# Side-chain replacements in a minibinder against an archaeal 4Fe-4S dicluster protein

The target is an archaeal 4Fe-4S dicluster domain-containing protein, or possibly one domain of it. Its binding site consists largely of loops, flanked by helix and strand, and mixes hydrophobic with charged residues.

Target sequence: MTEIPVIGEDILGRKIRDYSKIKWWEIDRKEIPWYPQIDYDRCIGCGLCFMTCSGRVVYDWDFEKMRPVVARPYNCMVGCDTCAKMCPRDAIIFPHIGVLRKYRDEALAVTKSRKKLEELRKRLEREGKV

Starting binder, 80 residues: GKYSREELRNMFYDFAENFYKQHYLINLFRLRKMVSGMSREDLKEFLELLREMREEEDPPDSMEYNVAQFMIDQLEKVLQ

Predicted complex (target, then binder):
């Protein structure tokens, strides 16, 4: 699989890619409502969420208001809530993780996991570790 | 090279373990410190491994994919 193309660069020099077009376990990313929402009444404008989300670059920063902008909600990695866990004012809201049960393909996930485990076992046997 | 593939894989996983717990500038520093002793040839070997590890991720919506891509971006910049 080739690299997901760079579509831009942010003010910190972070590469921006469009992750909205990938699939999560064969489901289009855009069908999965997993992304942060900001309670701006709680936000203190510290910038931690903007600085922490550096792989997917979900946020831009509004320097006039000193607040995050959820610029690329579908760049958010499904199931990730790191920015919410780190927010000092609990201003970042995600759905309950249980909503993802609706979108997962459990049989496919188990099948892929078992295949990866078998590949690992074979590698470790060649290396003399099992 | 100076580093085995196993050593390079371990360095990747050590870096990745804390990637999402850190500020972007800290991760830049962590990466630069991690590779500071590598020759240009060591960096090329690491870059090749990182590309292989990125391609092992299916779907590409994983922590490991994102960390590998971050590291690839930085190493490519250094090797230009």
């Amino acid at each position: 699989m080739t690299e997901i193309p760079v579509i831009g660069e942010d003010i910190l020099g972070r590469k921006i890619r469009d992750y909205s077009k990938i699939k999560w376990w064969e489901i289009d990313r855009k069908e999965i409502p997993w992304y942060p929402q900001i309670d701006y009444d709680r936000c203190i404008g510290c910038g931690l969420c903007f600085m922490t989300c550096s792989g997917r670059v979900v946020y831009d920063w509004d320097f006039e208001k000193m607040r995050p902008v959820v610029a690329r909600p579908y760049n958010c990695m499904v199931g990730c809530d790191t920015c919410a866990k780190m927010c000092p004012r609990d201003a970042i809201i995600f759905p309950h993780i249980g909503v993802l049960r609706k979108y997962r393909d459990e049989a496919l996930a188990v099948t892929k996991s078992r295949k990866k485990l078998e590949e690992l076992r074979k590698r470790l046997e060649r290396e003399g570790k099992v | 090279g100076k580093y085995s593939r196993e050593e390079l894989r371990n360095m990747f996983y050590d870096f990745a373990e804390n990637f999402y717990k850190q500020h972007y500038l800290i991760n830049l520093f962590r990466l630069r410190k991690m590779v500071s002793g590598m020759s240009r040839e060591d960096l090329k070997e690491f870059l090749e491994l990182l590309r292989e590890m990125r391609e092992e991720e299916d779907p590409p919506d994983s922590m490991e994919y994102n960390v590998a891509q971050f590291m690839i971006d930085q190493l490519e910049k250094v090797l230009q």

All structures here are predicted, and every verdict on binding is computed from them rather than measured.

Initially, binder H23, Y24 and L25 gather around target M51. Binder P60 and N66 hydrogen-bond to target R56, while binder R54 and D73 form salt bridges with target E3 and R17, respectively. Each candidate is made from the running best and compared with it.

## Y20N and N66E

Together, Y20N and N66E are predicted to be tolerated, with no clear gain. Binder loop residue 20, previously marginal, now hydrogen-bonds to target T82. In helix 4, binder E66 exchanges a hydrogen bond to target R56 for a salt bridge. The cost of stripping water from these groups may offset their pairing. The starting design remains the running best.

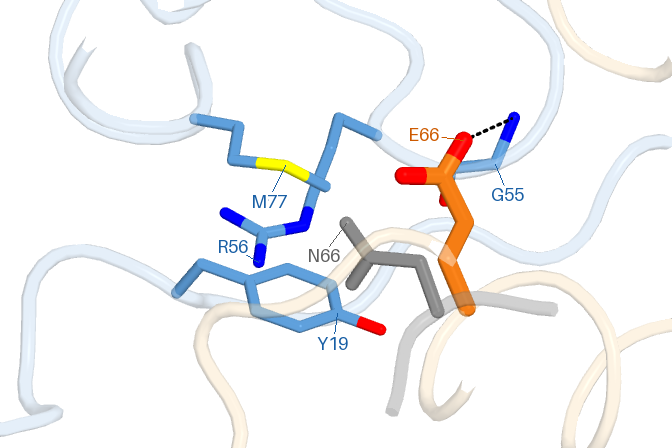
N66E beside target G55 and R56, with the old side chain gray, the new orange and target residues blue. Each close-up shows one of several predicted models, with close polar atoms joined by dashes; the discussion ignores those that don't recur across predictions.

## Y20L and L25F

The candidate with Y20L and L25F is predicted to bind more tightly. Binder L20 only grazes the target, as tyrosine did. In helix 2, binder F25 keeps the contact with target M51 and also reaches L12, while binder F19 settles against target G55. Broader hydrophobic coverage is a plausible cause, though neither replacement is tested alone. Both carry forward.

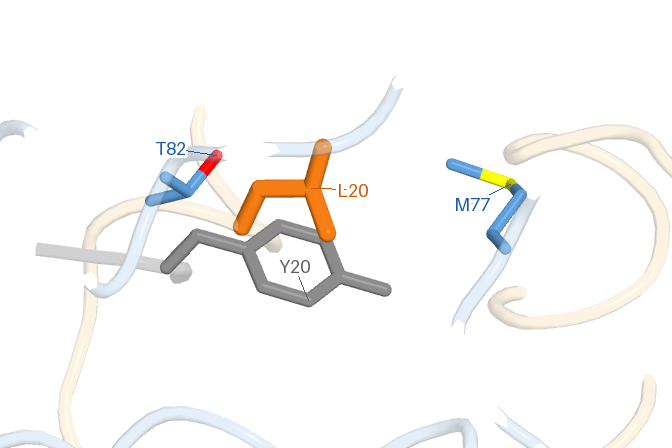
Y20L near target M77 and T82.

## E57D and D58Y

Combining E57D with D58Y is computed to be unfavorable. This binder loop loses a salt bridge from E57 to target K116 and a backbone hydrogen bond from D58 to target K112. Neither new residue finds a lasting partner, and both are dropped.

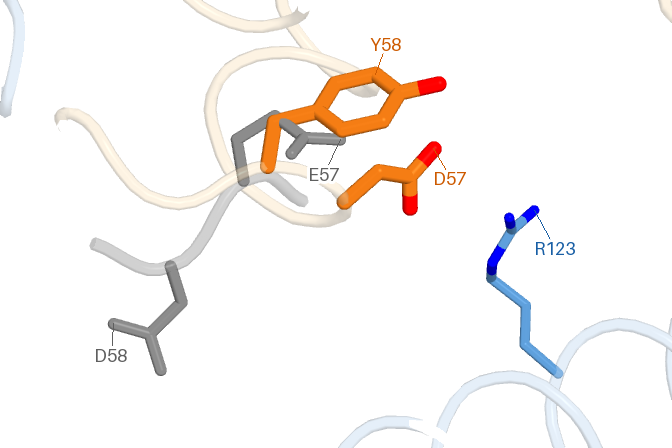
E57D and D58Y near target R123, with the old binder overlaid on the new pose.

## R54N, P59Y and Q69N

With R54N, P59Y and Q69N, the candidate comes out behind in the prediction. The short, neutral N54 in binder helix 3 gives up packing and charge pairing with target E3, a likely cost. Binder Y59 makes no stable contact, while N69 stays against target R17 and adds a hydrogen bond to target Y19. None is kept.

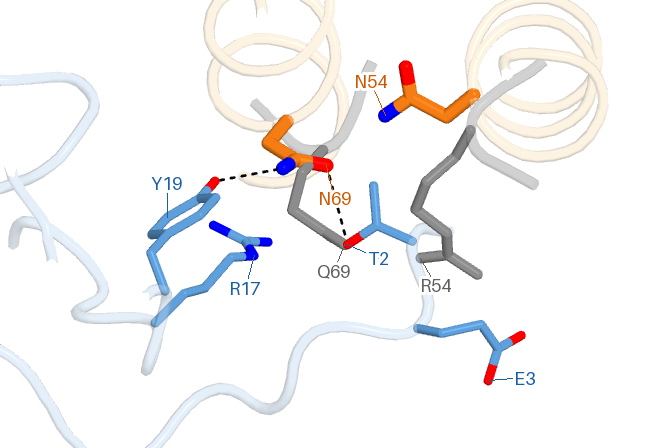
Q69N and R54N with target E3, R17 and Y19.

## K21W and S62W

K21W with S62W is predicted to be severely damaging. The original binder loop residues lie at the edge of contact, K21 near target T52 and M86, S62 near target R56 and M77. Bulky indoles may not fit there, but the complex is too uncertain to show this. The running best stands.

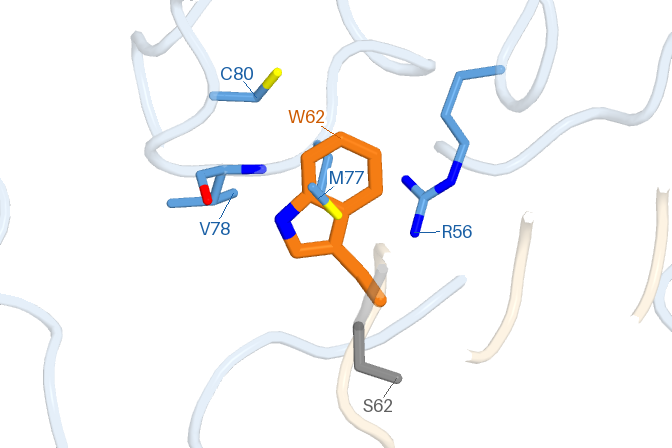
S62W overlaid on the earlier design's pose, near target R56, M77, V78 and C80.

## N10Q and D61E

Predicted binding is about unchanged by N10Q and D61E. Position 10, in binder helix 1, loses only glancing contacts. The longer acid at binder loop position 61 shifts from target W24 to W25 and pairs with target K112, while some packing elsewhere is lost. Gains and losses may cancel, and neither replacement is retained.

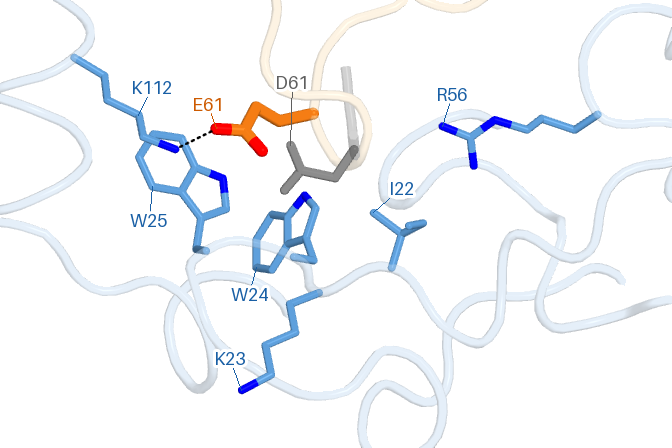
D61E among target W24, W25, R56 and K112.

## N27Q, P59N and K77R

N27Q, P59N and K77R are jointly predicted to strengthen binding. All three positions previously made little or no contact. Binder Q27, in helix 2, now hydrogen-bonds to target S54, and binder N59 rests against target W25. In helix 4, binder R77 forms a salt bridge with target E9 and a hydrogen bond to the G13 backbone, despite the target's positive K15 nearby. Binder D61 also gains a salt bridge with target R56. Longer reach at 27 and 77 may help, but credit cannot be divided. All three join the running best.

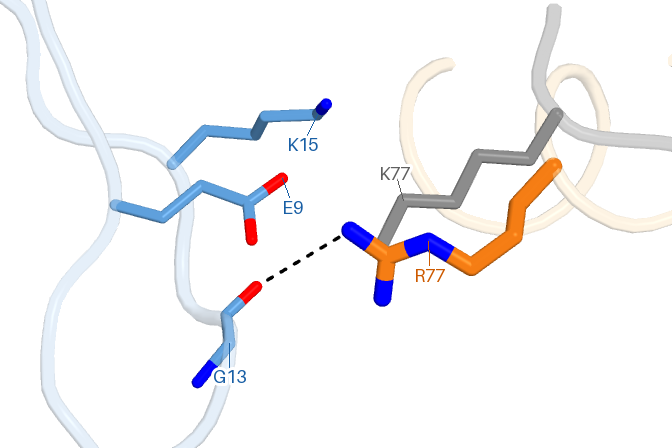
K77R with target E9, G13 and K15.

## D58E and P60L

The pair D58E and P60L comes out ahead in the prediction. Local contacts hardly explain why: binder E58 merely brushes target K116, and binder L60 preserves proline's packing with target I22 and backbone hydrogen bond to R56. Farther away, binder F19, L20 and K21 gain contacts with target S54, T82 and M86, respectively, suggesting that the binder seats differently. Both replacements are kept.

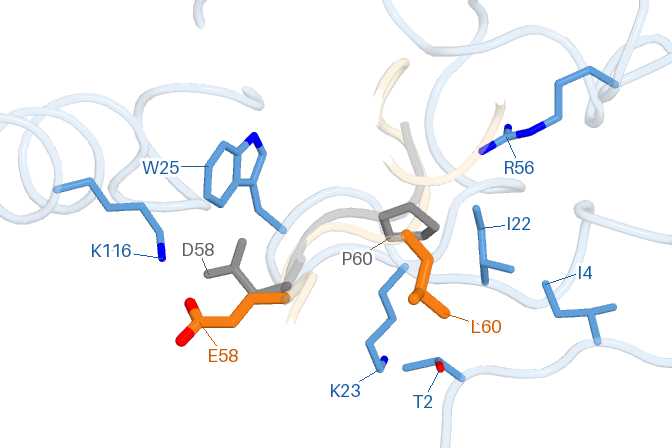
P60L and D58E with target I22, R56 and K116.

## R54Y and Y65F

A binder carrying R54Y and Y65F is predicted to bind more weakly. Its Y54 lies against target M1 instead of pairing with E3, and F65, in helix 4, loses tyrosine's faint contacts. As with asparagine at 54, the missing positive charge may matter. The candidate is set aside.

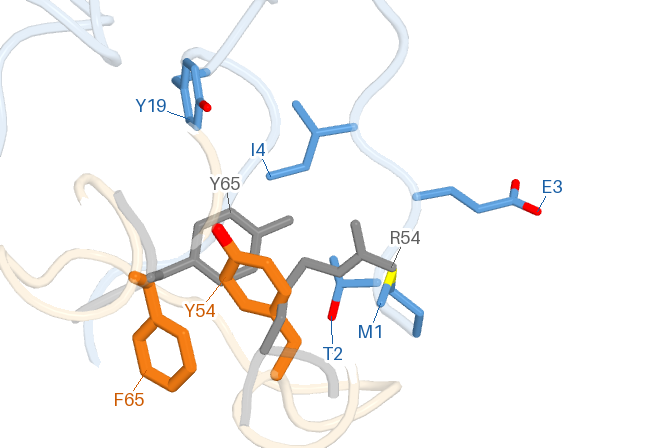
R54Y and Y65F near target M1, E3, I4 and Y19.

## D61L and Q69E

D61L plus Q69E is computed to be highly unfavorable, and no reliable binding arrangement emerges. In the running best, binder D61 nestles among target I22, W24, M77 and V78, pairing with R56 and hydrogen-bonding to the V78 backbone. Leucine can make neither polar interaction, whereas the glutamate tolerated earlier retains the carboxylate. The change at binder Q69, which lies against target R17, may also contribute. Both are discarded.

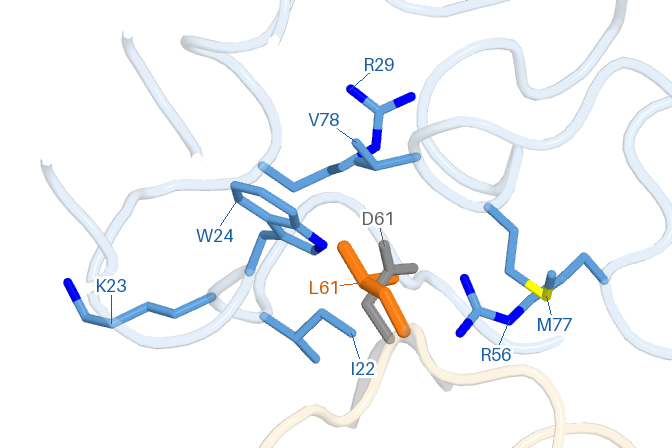
D61L among target I22, W24, R56, M77 and V78.

## R54L and R77Q

R54L and R77Q are predicted to weaken binding greatly. The candidate cannot be placed with confidence, so its contacts are unknown. Neutral side chains cannot maintain the salt bridges to target E3 and E9, which may explain the decline. Both arginines stay.

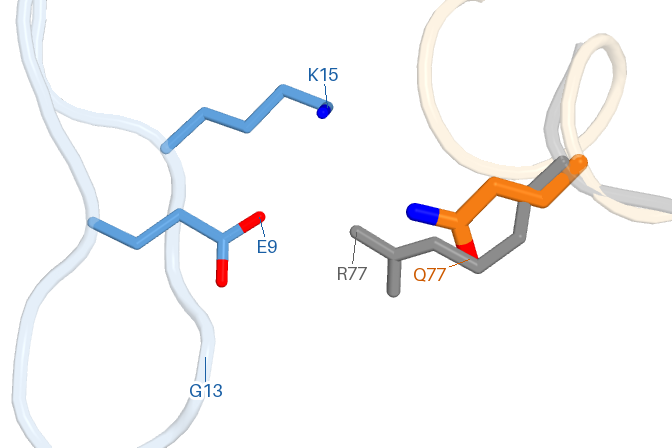
R77Q overlaid on the earlier design's pose, beside target E9, G13 and K15.

## Q69L and R77K

With Q69L and R77K, the design falls far behind in the prediction, and its placement is uncertain. Leucine puts a nonpolar group beside target R17, while lysine keeps the charge facing target E9 but offers less hydrogen bonding. Earlier designs manage with binder K77, so lysine alone is a doubtful explanation. Neither replacement advances.

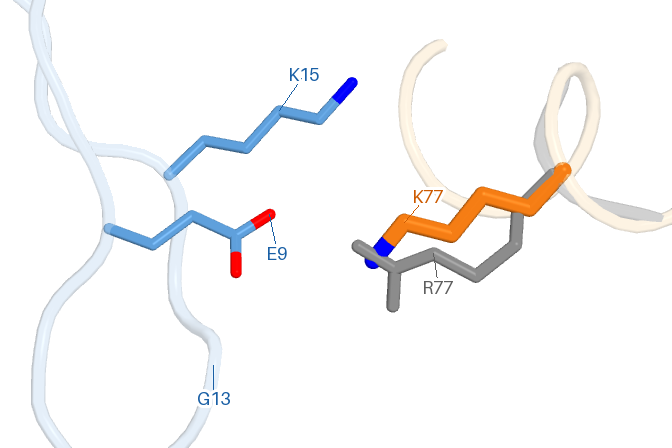
R77K beside target E9, G13 and K15.

## Q27N, E57D and N59D

Q27N, E57D and N59D together are predicted to be very damaging. Shortening binder residue 27 removes hydrogen bonds to target S54 and the T52 backbone. Binder D59 loses asparagine's packing and hydrogen bond with target W25, and the packing of binder residues 19–21 disappears. A new salt bridge from binder D57 to target K116 apparently cannot compensate. The running best is unchanged.

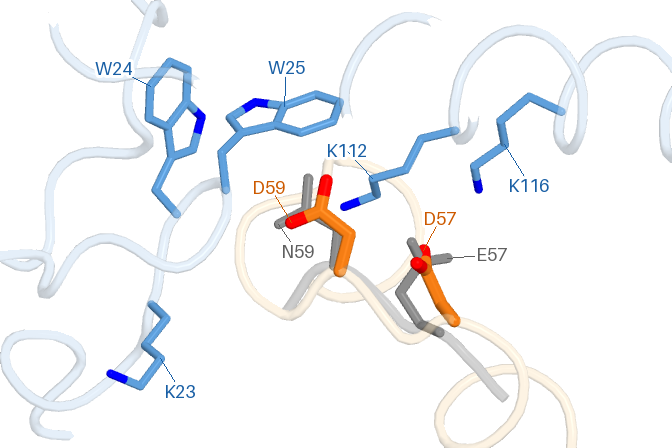
N59D and E57D near target W25, K112 and K116.

## Q22K and H23W

The Q22K and H23W candidate is predicted to bind much more weakly. Binder loop residue 22 remains peripheral, while W23 keeps histidine's contact with target M51 but loses L48. Binder residues 19–21 again lose their packing, perhaps because the larger ring displaces the loop. The pair is dropped.

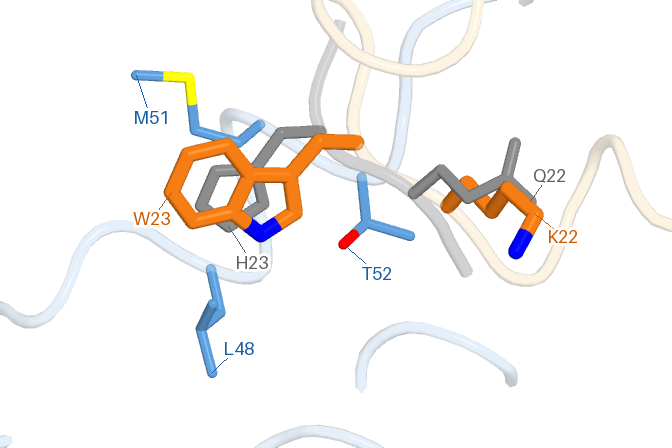
H23W and Q22K with target L48, M51 and T52.

## Q27N and E55N

Q27N with E55N is computed to be strongly unfavorable. Binder N55, in helix 3, turns a glancing contact with target T2 into a hydrogen bond. However, binder N27 loses the bonds to target T52 and S54, and binder residues 19–21 loosen. Both candidates containing Q27N share these losses, suggesting that glutamine's extra methylene matters, although neither isolates it. Nothing carries forward.

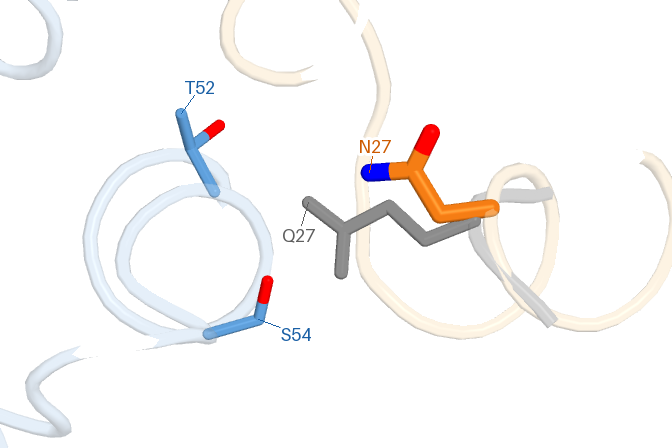
Q27N beside target T52 and S54.

## E58K and D73F

E58K and D73F are predicted to weaken binding sharply, leaving no dependable model of the complex. Binder D73, in helix 4, ordinarily lies against target K15 and forms a salt bridge with R17, which phenylalanine cannot do. Binder K58 would bring positive charge near target K116. Poorer charge complementarity is a reasonable inference, and both acids stay.

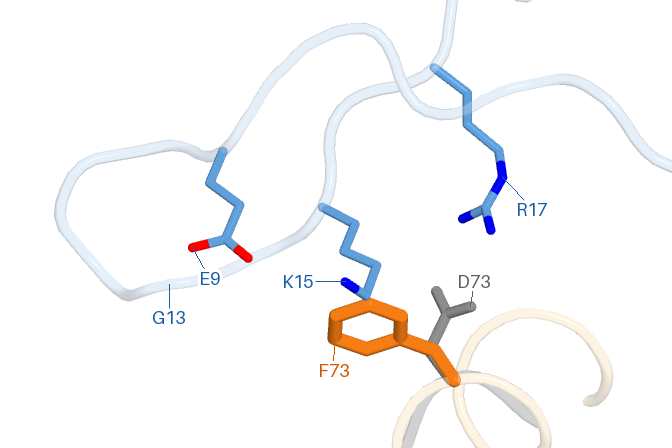
D73F overlaid on the earlier design's pose, near target K15 and R17.

## The final design and what the target favors

The overall best carries Y20L, L25F, N27Q, D58E, P59N, P60L and K77R. It comes out far ahead of the start in the prediction, with a confidently modelled interface.

Final sequence: GKYSREELRNMFYDFAENFLKQHYFIQLFRLRKMVSGMSREDLKEFLELLREMREEEENLDSMEYNVAQFMIDQLERVLQ

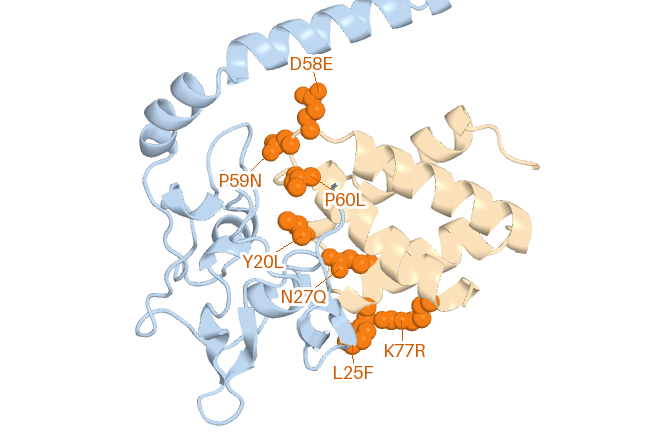
The final complex, with the target pale blue, the binder pale orange and side chains that differ from the start as orange spheres.

The predictions favor rings at binder positions 23–25 covering target L12, L48 and M51, supported by packing from binder residues 19–21. Beside them, binder position 27 appears to need glutamine's reach to hydrogen-bond with target T52 and S54. In the binder's other contact loop, N59 suits target W25, L60 suits target I22, and an acid at 61 suits target R56. Complementary charges complete the interface, with binder R54, D73 and R77 facing target E3, R17 and E9, respectively.

Although drawn from combined replacements, the predictions argue against neutralizing those charges, shortening Q27, changing Q69 or placing tryptophan at binder positions 21, 23 and 62. They favor preserving this network over adding a lone polar contact at its expense.